# A minibinder against an FHA domain-containing protein

The target is an FHA domain-containing protein from Atopobiaceae.

Target sequence: MLIDRQSGRTYTASAPRTVIGRERTPGGVVLHDPNVSRSHAELSHDGQGWRIRDLNSTNGTLVNDVDVDECPLRDGDLITLGLTNLEFREN

Starting binder, 73 residues: PPREMVITLERGGRRRKLVLSAKLSEEEARRQLRDFFRENGVESDFESLVEFFVRRLKRMRKPRQVFIIPVED

Predicted starting complex, target first:
Amino acid sequence: MLIDRQSGRTYTASAPRTVIGRERTPGGVVLHDPNVSRSHAELSHDGQGWRIRDLNSTNGTLVNDVDVDECPLRDGDLITLGLTNLEFREN
Amino acid sequence: PPREMVITLERGGRRRKLVLSAKLSEEEARRQLRDFFRENGVESDFESLVEFFVRRLKRMRKPRQVFIIPVED
Repeated sequence: MLIDRQSGRTYTASAPRTVIGRERTPGGVVLHDPNVSRSHAELSHDGQGWRIRDLNSTNGTLVNDVDVDECPLRDGDLITLGLTNLEFREN
Repeated sequence: PPREMVITLERGGRRRKLVLSAKLSEEEARRQLRDFFRENGVESDFESLVEFFVRRLKRMRKPRQVFIIPVED
């Protein structure tokens, strides 16, 4: 689950993959931030845990204020896409 | 080529653009951002935006980042 820290709005990530971006995709998360790429980042579950991968976004993907290409996610991690801040919650 | 960040203020369809090189010192980047925000009528609490962009500029890994900030008029 992803929680927008500014609005409190929640989004559900679906295994095995969830795309986050400005563009609607099947099972994806749609953000209304013009600074987010159409297909910005991908959440995936590999059987061991959740991971986030940057999809060659214009503004990059930050996890806990670190610009990442791909990294594992843990409960409570802060994801920044464009100007949007999302808290990752496993449950 | 050096990494750069483009910041566009959009007010009622008009756009003003600032281009920052990642080679700038933090102090020079702050000065340019403050001048840009002040000259374009951004709210008096823009200091947090200045620090946000300075931090992003000094840590960016992409060759170019582009931000659009809509402002009320």

Every structure and binding effect described here is a computer prediction, not a measurement.

## Helix 2 and strand 3

As a variant of the starting design, our first incumbent, Phe52→Asn with Arg59→Ser, Arg64→Leu and Ile68→Thr is predicted to be a weaker binder. It cannot be placed reliably on the target. Originally, Phe52 in helix 2 rests against target Leu83, Ile68 in strand 3 makes a backbone hydrogen bond to target Asn35, and both arginines are marginal. Losing the aromatic ring is a plausible cost, though the mutations cannot be separated.

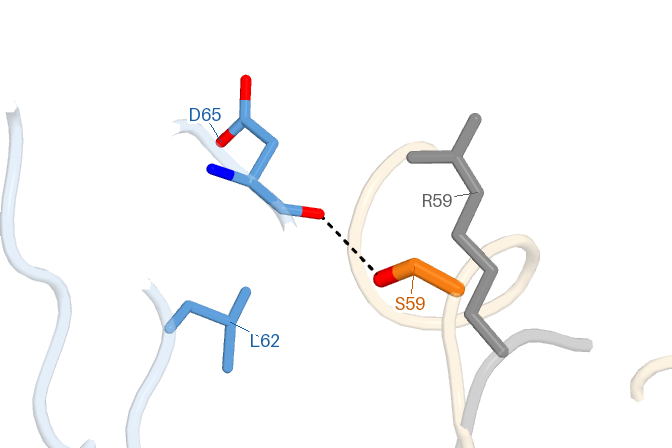
Arg59→Ser near target Leu62 and Asp65, with the old side chain gray, the new one orange and target residues blue. These views use one predicted model apiece and draw its polar contacts as dashes; some don't hold up in repeat predictions, and the text doesn't count them.

Val66→Arg leaves predicted binding essentially unchanged. This strand 3 position hydrogen-bonds to target Asn59 through its backbone, which probably explains why such different side chains both serve. Binder Lys62 also gains contact with that asparagine, to no evident benefit, and the incumbent stays.

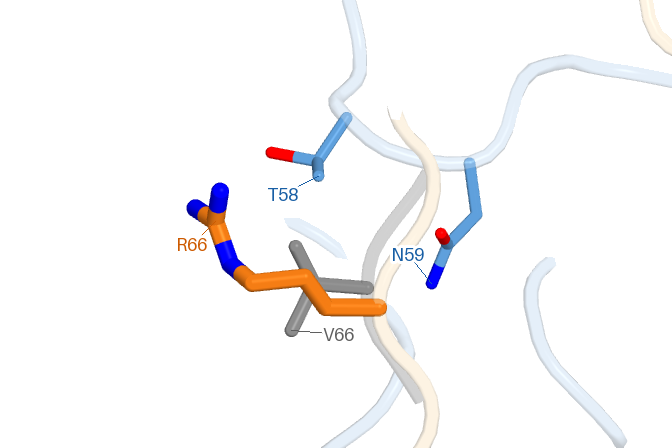
Val66→Arg beside target Thr58 and Asn59.

Set against the incumbent, the variant with Arg56→Ser, Arg61→Lys, Lys62→Thr and Arg64→Asn has inferior modelled binding. No dependable pose emerges. In the incumbent, Arg56 in helix 2 hydrogen-bonds to the backbone of target Asn59 and lies against target Leu62. In the following loop, Arg61 hydrogen-bonds to the backbone of target Asp67, and Lys62 forms a salt bridge with target Asp54. Serine and threonine are uncharged and probably too short to take over these roles.

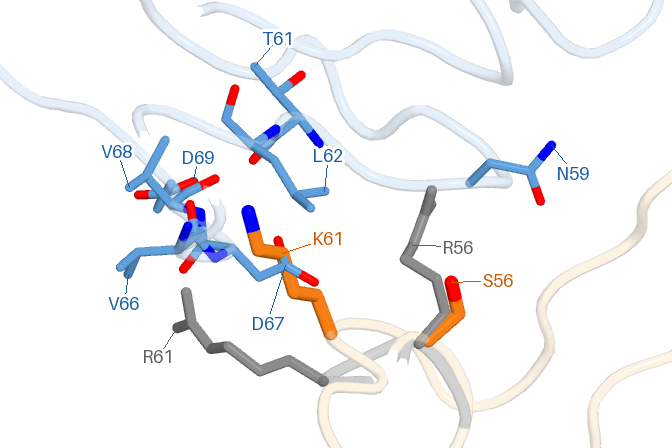
Arg61→Lys and Arg56→Ser laid onto the earlier design's pose, near target Asn59, Leu62 and Asp67.

All told, the Gln65→Leu variant is expected to bind more strongly, and it becomes the incumbent. Leucine, in strand 3, gives up glutamine's hydrogen bond to the backbone of target Asn59 but still sits against that residue. Elsewhere, binder Phe52 gains contact with target Thr80, Phe53 with target Leu83, and Lys62 with target Thr58. The salt bridges from binder Arg55 to target Asp65 and from Lys62 to target Asp54 drop out. My reading is that closer packing outweighs the lost polar contacts.

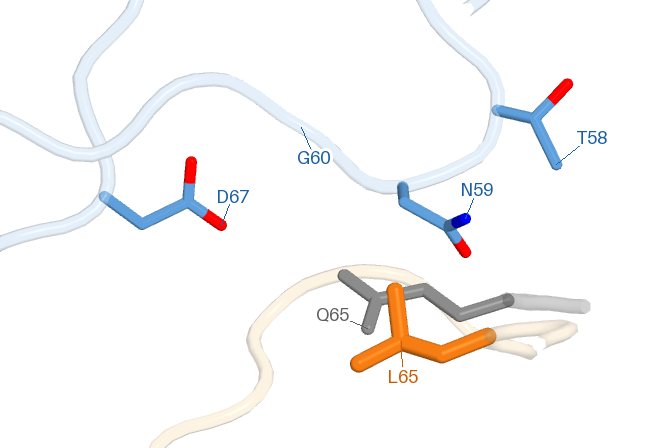
Gln65→Leu among target Thr58, Asn59, Gly60 and Asp67.

With Phe52→Tyr, Arg59→Asp, Phe67→Met and Ile68→Leu, affinity is estimated to be far lower than the incumbent's. The binding geometry becomes uncertain. Phe67 in strand 3 had covered target Asn35, Asn59, Gly82 and Leu83, a surface that flexible methionine may fill less well than a flat ring. Arg59 had been hydrogen-bonding to the backbone of target Asp65, so aspartate there removes a donor and brings like charges together. Either could contribute.

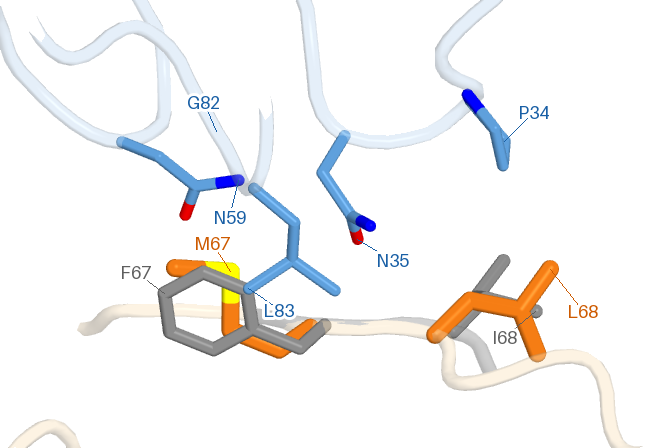
Phe67→Met and Ile68→Leu near target Pro34, Asn35, Asn59, Gly82 and Leu83.

## Strand 3 and the surrounding scaffold

As a variant of the incumbent, Arg15→Leu is predicted to be about as effective a binder. Neither side chain at this strand 2 position makes lasting contact with the target, and we keep the arginine.

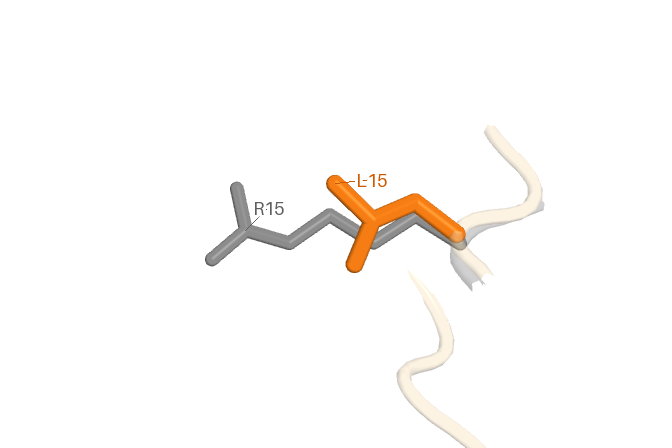
Arg15→Leu, with no target residue close enough to draw.

Combining Glu4→Thr, Glu26→Ala, Val66→Arg and Ile68→Val strengthens predicted binding, and all are carried forward. Positions 4 and 26, in strand 1 and helix 1, have no steady target contact, while 66 and 68 keep their backbone hydrogen bonds to target Asn59 and Asn35. Removing the glutamates might suit a site bearing several aspartates, but the contacts do not explain the gain. Val66→Arg alone was neutral on the earlier background.

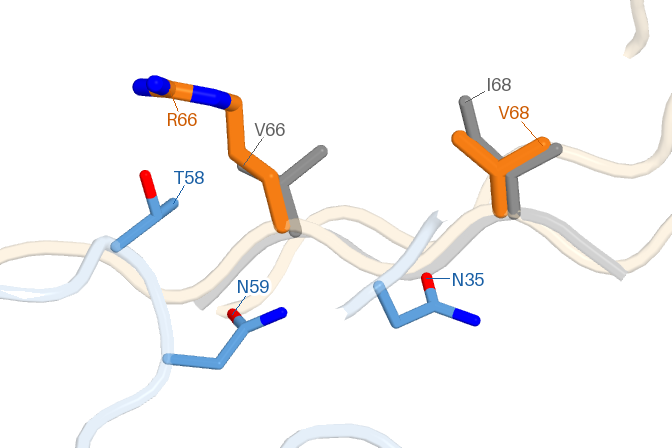
Val66→Arg and Ile68→Val alongside target Asn35, Thr58 and Asn59.

The variant with Asp45→Gly, Val50→Ile and Pro70→Leu is compared next, and its computed binding is superior, making it the incumbent. Loop position 45 and helix 2 position 50 stay off the interface, while Leu70 just grazes target Pro34. Replacing proline restores a backbone NH and might regularize strand 3, but no single mutation can take the credit.

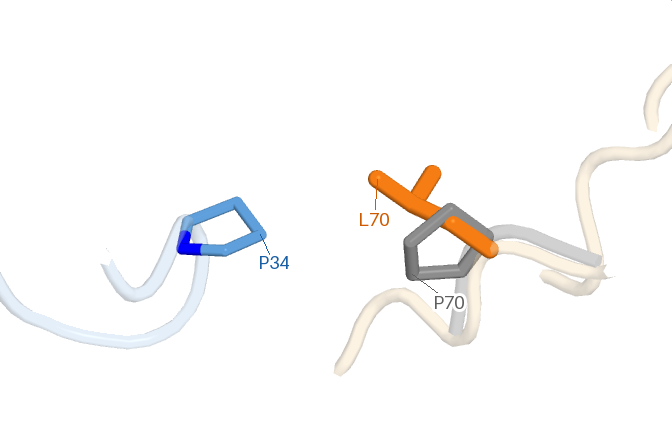
Pro70→Leu near target Pro34.

Overall, the Asp73→Gln variant is expected to bind much as the incumbent does, and is not kept. The C-terminal residue has no stable target contact in either form, so removing a negative charge is evidently not enough at this position.

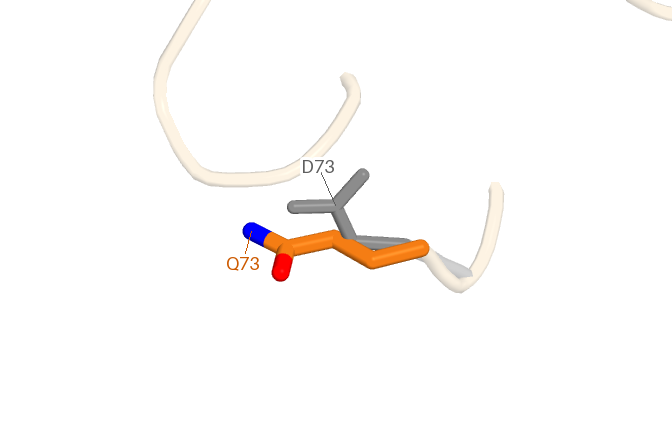
Asp73→Gln, with no target residue in drawing range.

## The Arg61–Lys62 loop, its flanks and the periphery

For Arg56→Lys, Arg61→Lys, Lys62→Leu and Leu70→Phe together, estimated affinity is far below the incumbent's. The model cannot settle on a complex. By now the incumbent's Lys62 has regained its salt bridge to target Asp54, hydrogen-bonds to the backbone of target Ser57, and lies along target Asn59 and Gly60. Leucine can supply neither polar interaction. The new lysines preserve charge but lack arginine's broad, hydrogen-bonding guanidinium group, which may add to the loss.

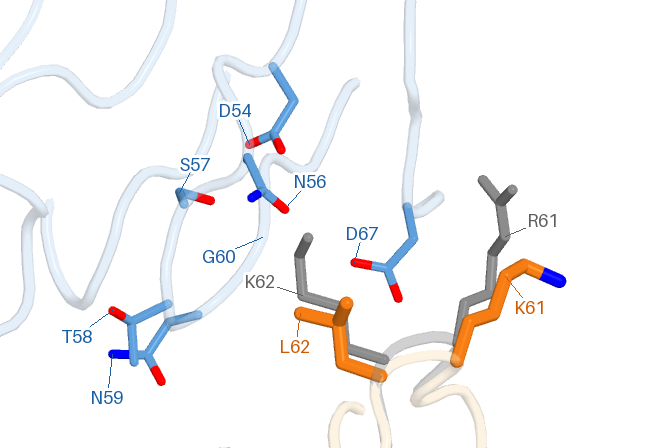
Lys62→Leu and Arg61→Lys near target Asp54, Ser57, Asn59, Gly60 and Asp67.

The variant carrying Arg56→Gln, Lys62→Arg, Leu65→Met and Leu70→Phe is predicted to be a much weaker binder than the incumbent. Again there is no trustworthy pose. Position 62 stays positive this time, but the side chains at 56, 62 and 65 all contacted target Asn59, and changing their shapes together may spoil the fit around it.

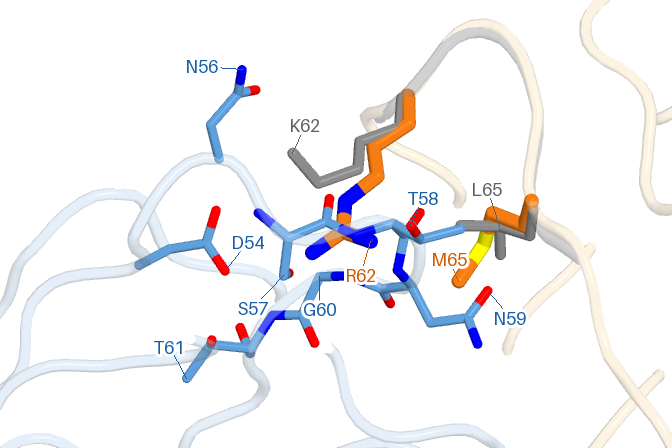
Lys62→Arg and Leu65→Met laid onto the earlier design's pose, near target Asp54, Ser57, Asn59 and Gly60.

Ser48→Glu makes no appreciable difference to modelled binding. Although it is in helix 2, this position holds no contact with the target before or after, and serine stays.

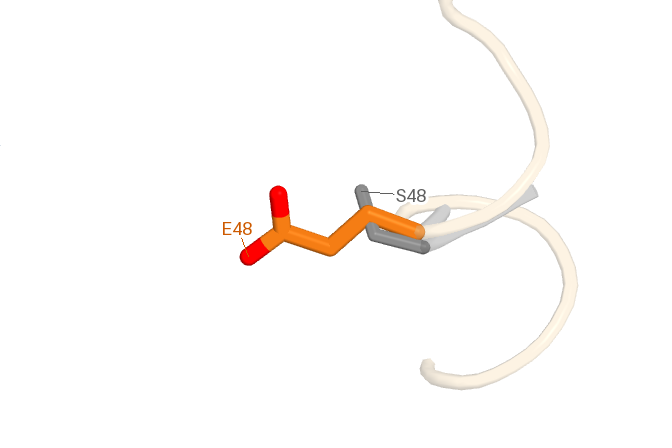
Ser48→Glu, with no target residue near enough to show.

Against the incumbent, Arg59→Leu with Leu65→Ile and Arg66→Lys gives far inferior predicted binding. Its placement is unresolved. Binder Arg59 had only brushed target Asp65, whereas Leu65 lay against target Asn59, and Arg66 touched target Thr58 alongside its backbone bond. Isoleucine branches closer to the backbone than leucine and may fit differently, but the individual effects are unknown.

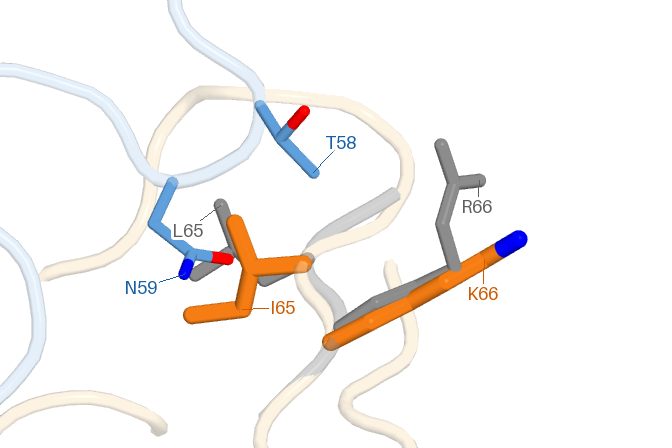
Arg66→Lys and Leu65→Ile beside target Thr58 and Asn59.

On balance, the Pro1→Gly variant is computed to bind more strongly, and takes over as incumbent. Neither N-terminal residue steadily engages the target, so the contacts offer no explanation.

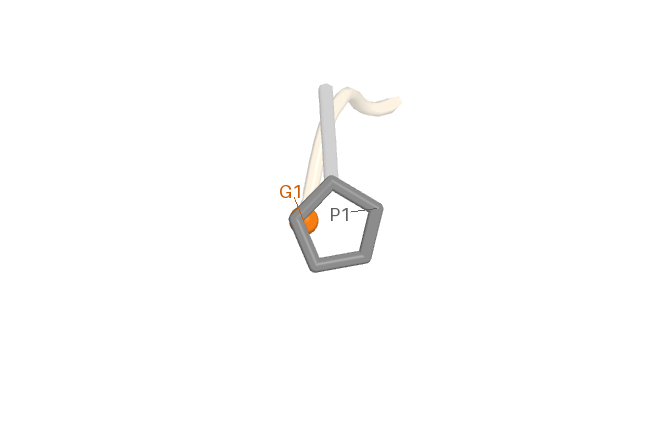
Pro1→Gly, with no target residue close enough to draw.

The Lys17→Thr variant's affinity is estimated to be close to the incumbent's. Threonine generally suits a β-strand, but neither residue at this strand 2 site has a persistent target contact, and lysine is retained.

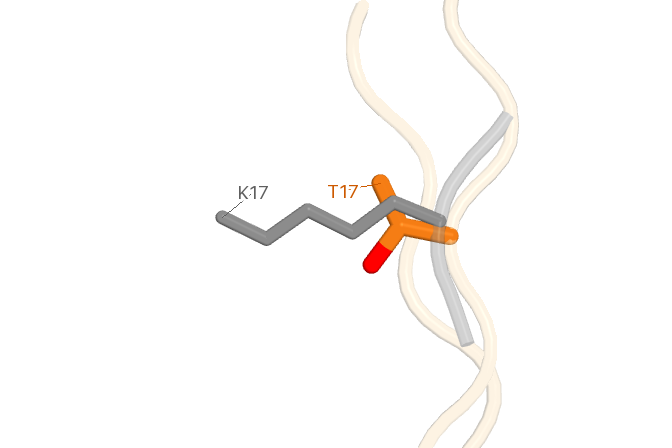
Lys17→Thr, with no target residue in drawing range.

Lys23→Asp is predicted to be about as good a binder as the incumbent. This loop position stays clear of the interface, which probably lets it tolerate a charge reversal. The mutation is not adopted.

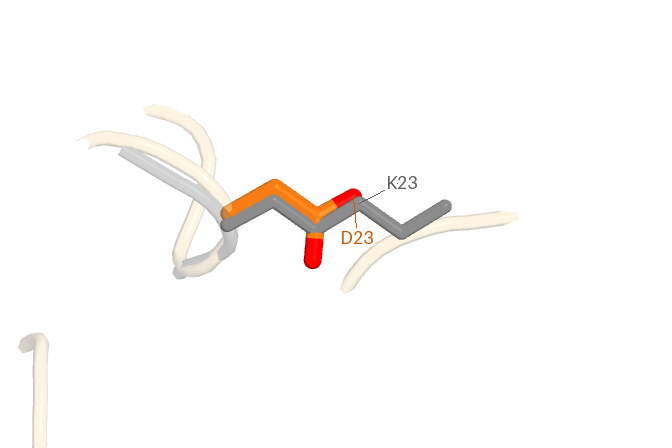
Lys23→Asp, with no target residue near enough to show.

Together, Phe52→Tyr, Arg61→Lys, Lys62→Arg and Leu65→Ala greatly weaken predicted binding. Here we have a pose to inspect. Tyr52 keeps the contacts with target Thr80 and Leu83 and adds a hydrogen bond to the backbone of target Gly82. Arg62 keeps the salt bridge to target Asp54 and the contact with Gly60, but loses target Ser57 and Asn59. Lys61 hardly reaches target Asp67, and Ala65 only skims target Asn59. I infer that preserved charge and a new hydrogen bond cannot make up for the looser fit.

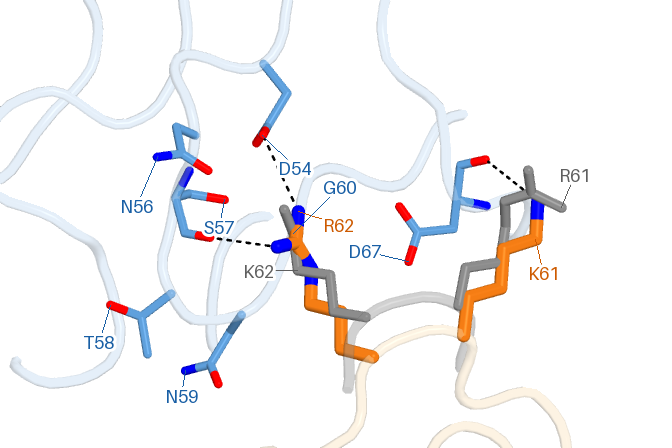
Lys62→Arg and Arg61→Lys near target Asp54, Ser57, Asn59, Gly60 and Asp67.

## The whole interface

The best design carries Pro1→Gly, Glu4→Thr, Glu26→Ala, Asp45→Gly, Val50→Ile, Gln65→Leu, Val66→Arg, Ile68→Val and Pro70→Leu. It is predicted to bind far better than the start, with a confidently modelled interface.

Final sequence: GPRTMVITLERGGRRRKLVLSAKLSAEEARRQLRDFFRENGVESGFESLIEFFVRRLKRMRKPRLRFVILVED

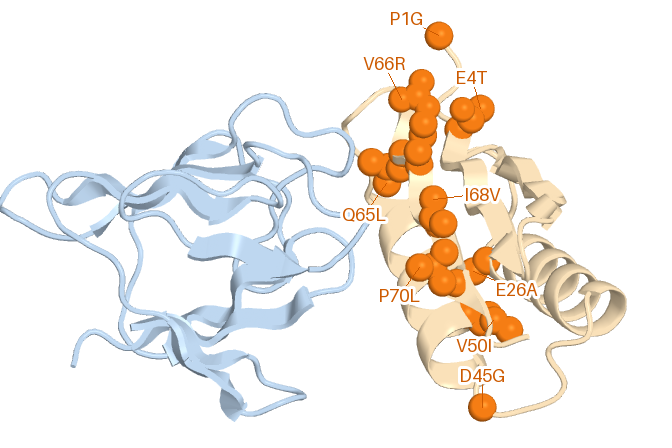
The final complex, with the target pale blue, the binder pale orange and side chains that differ from the start as orange spheres.

The predictions favor a binder that surrounds target Asn59. Strand 3 supplies backbone hydrogen bonds from position 66 to target Asn59 and from 68 to target Asn35, with some freedom of side chain: valine or arginine at 66, isoleucine or valine at 68. Leucine is preferred to glutamine at 65, the only interface gain traced to a single mutation. Binder Leu49, Phe52 and Phe67 provide hydrophobic cover for target Leu83, with the rings extending to target Thr80, Gly82 and Asn35.

The models also favor keeping long, basic side chains: Arg56 for the backbone of target Asn59 and for Leu62, Arg61 for target Asp67, and Lys62 for target Asp54 and Ser57. They disfavor combinations that replace these residues, the phenylalanines at 52 and 67, or Leu65, even with chemically similar side chains. Those replacements were only tried in groups, so the warning is firmer for the cluster than for any one position.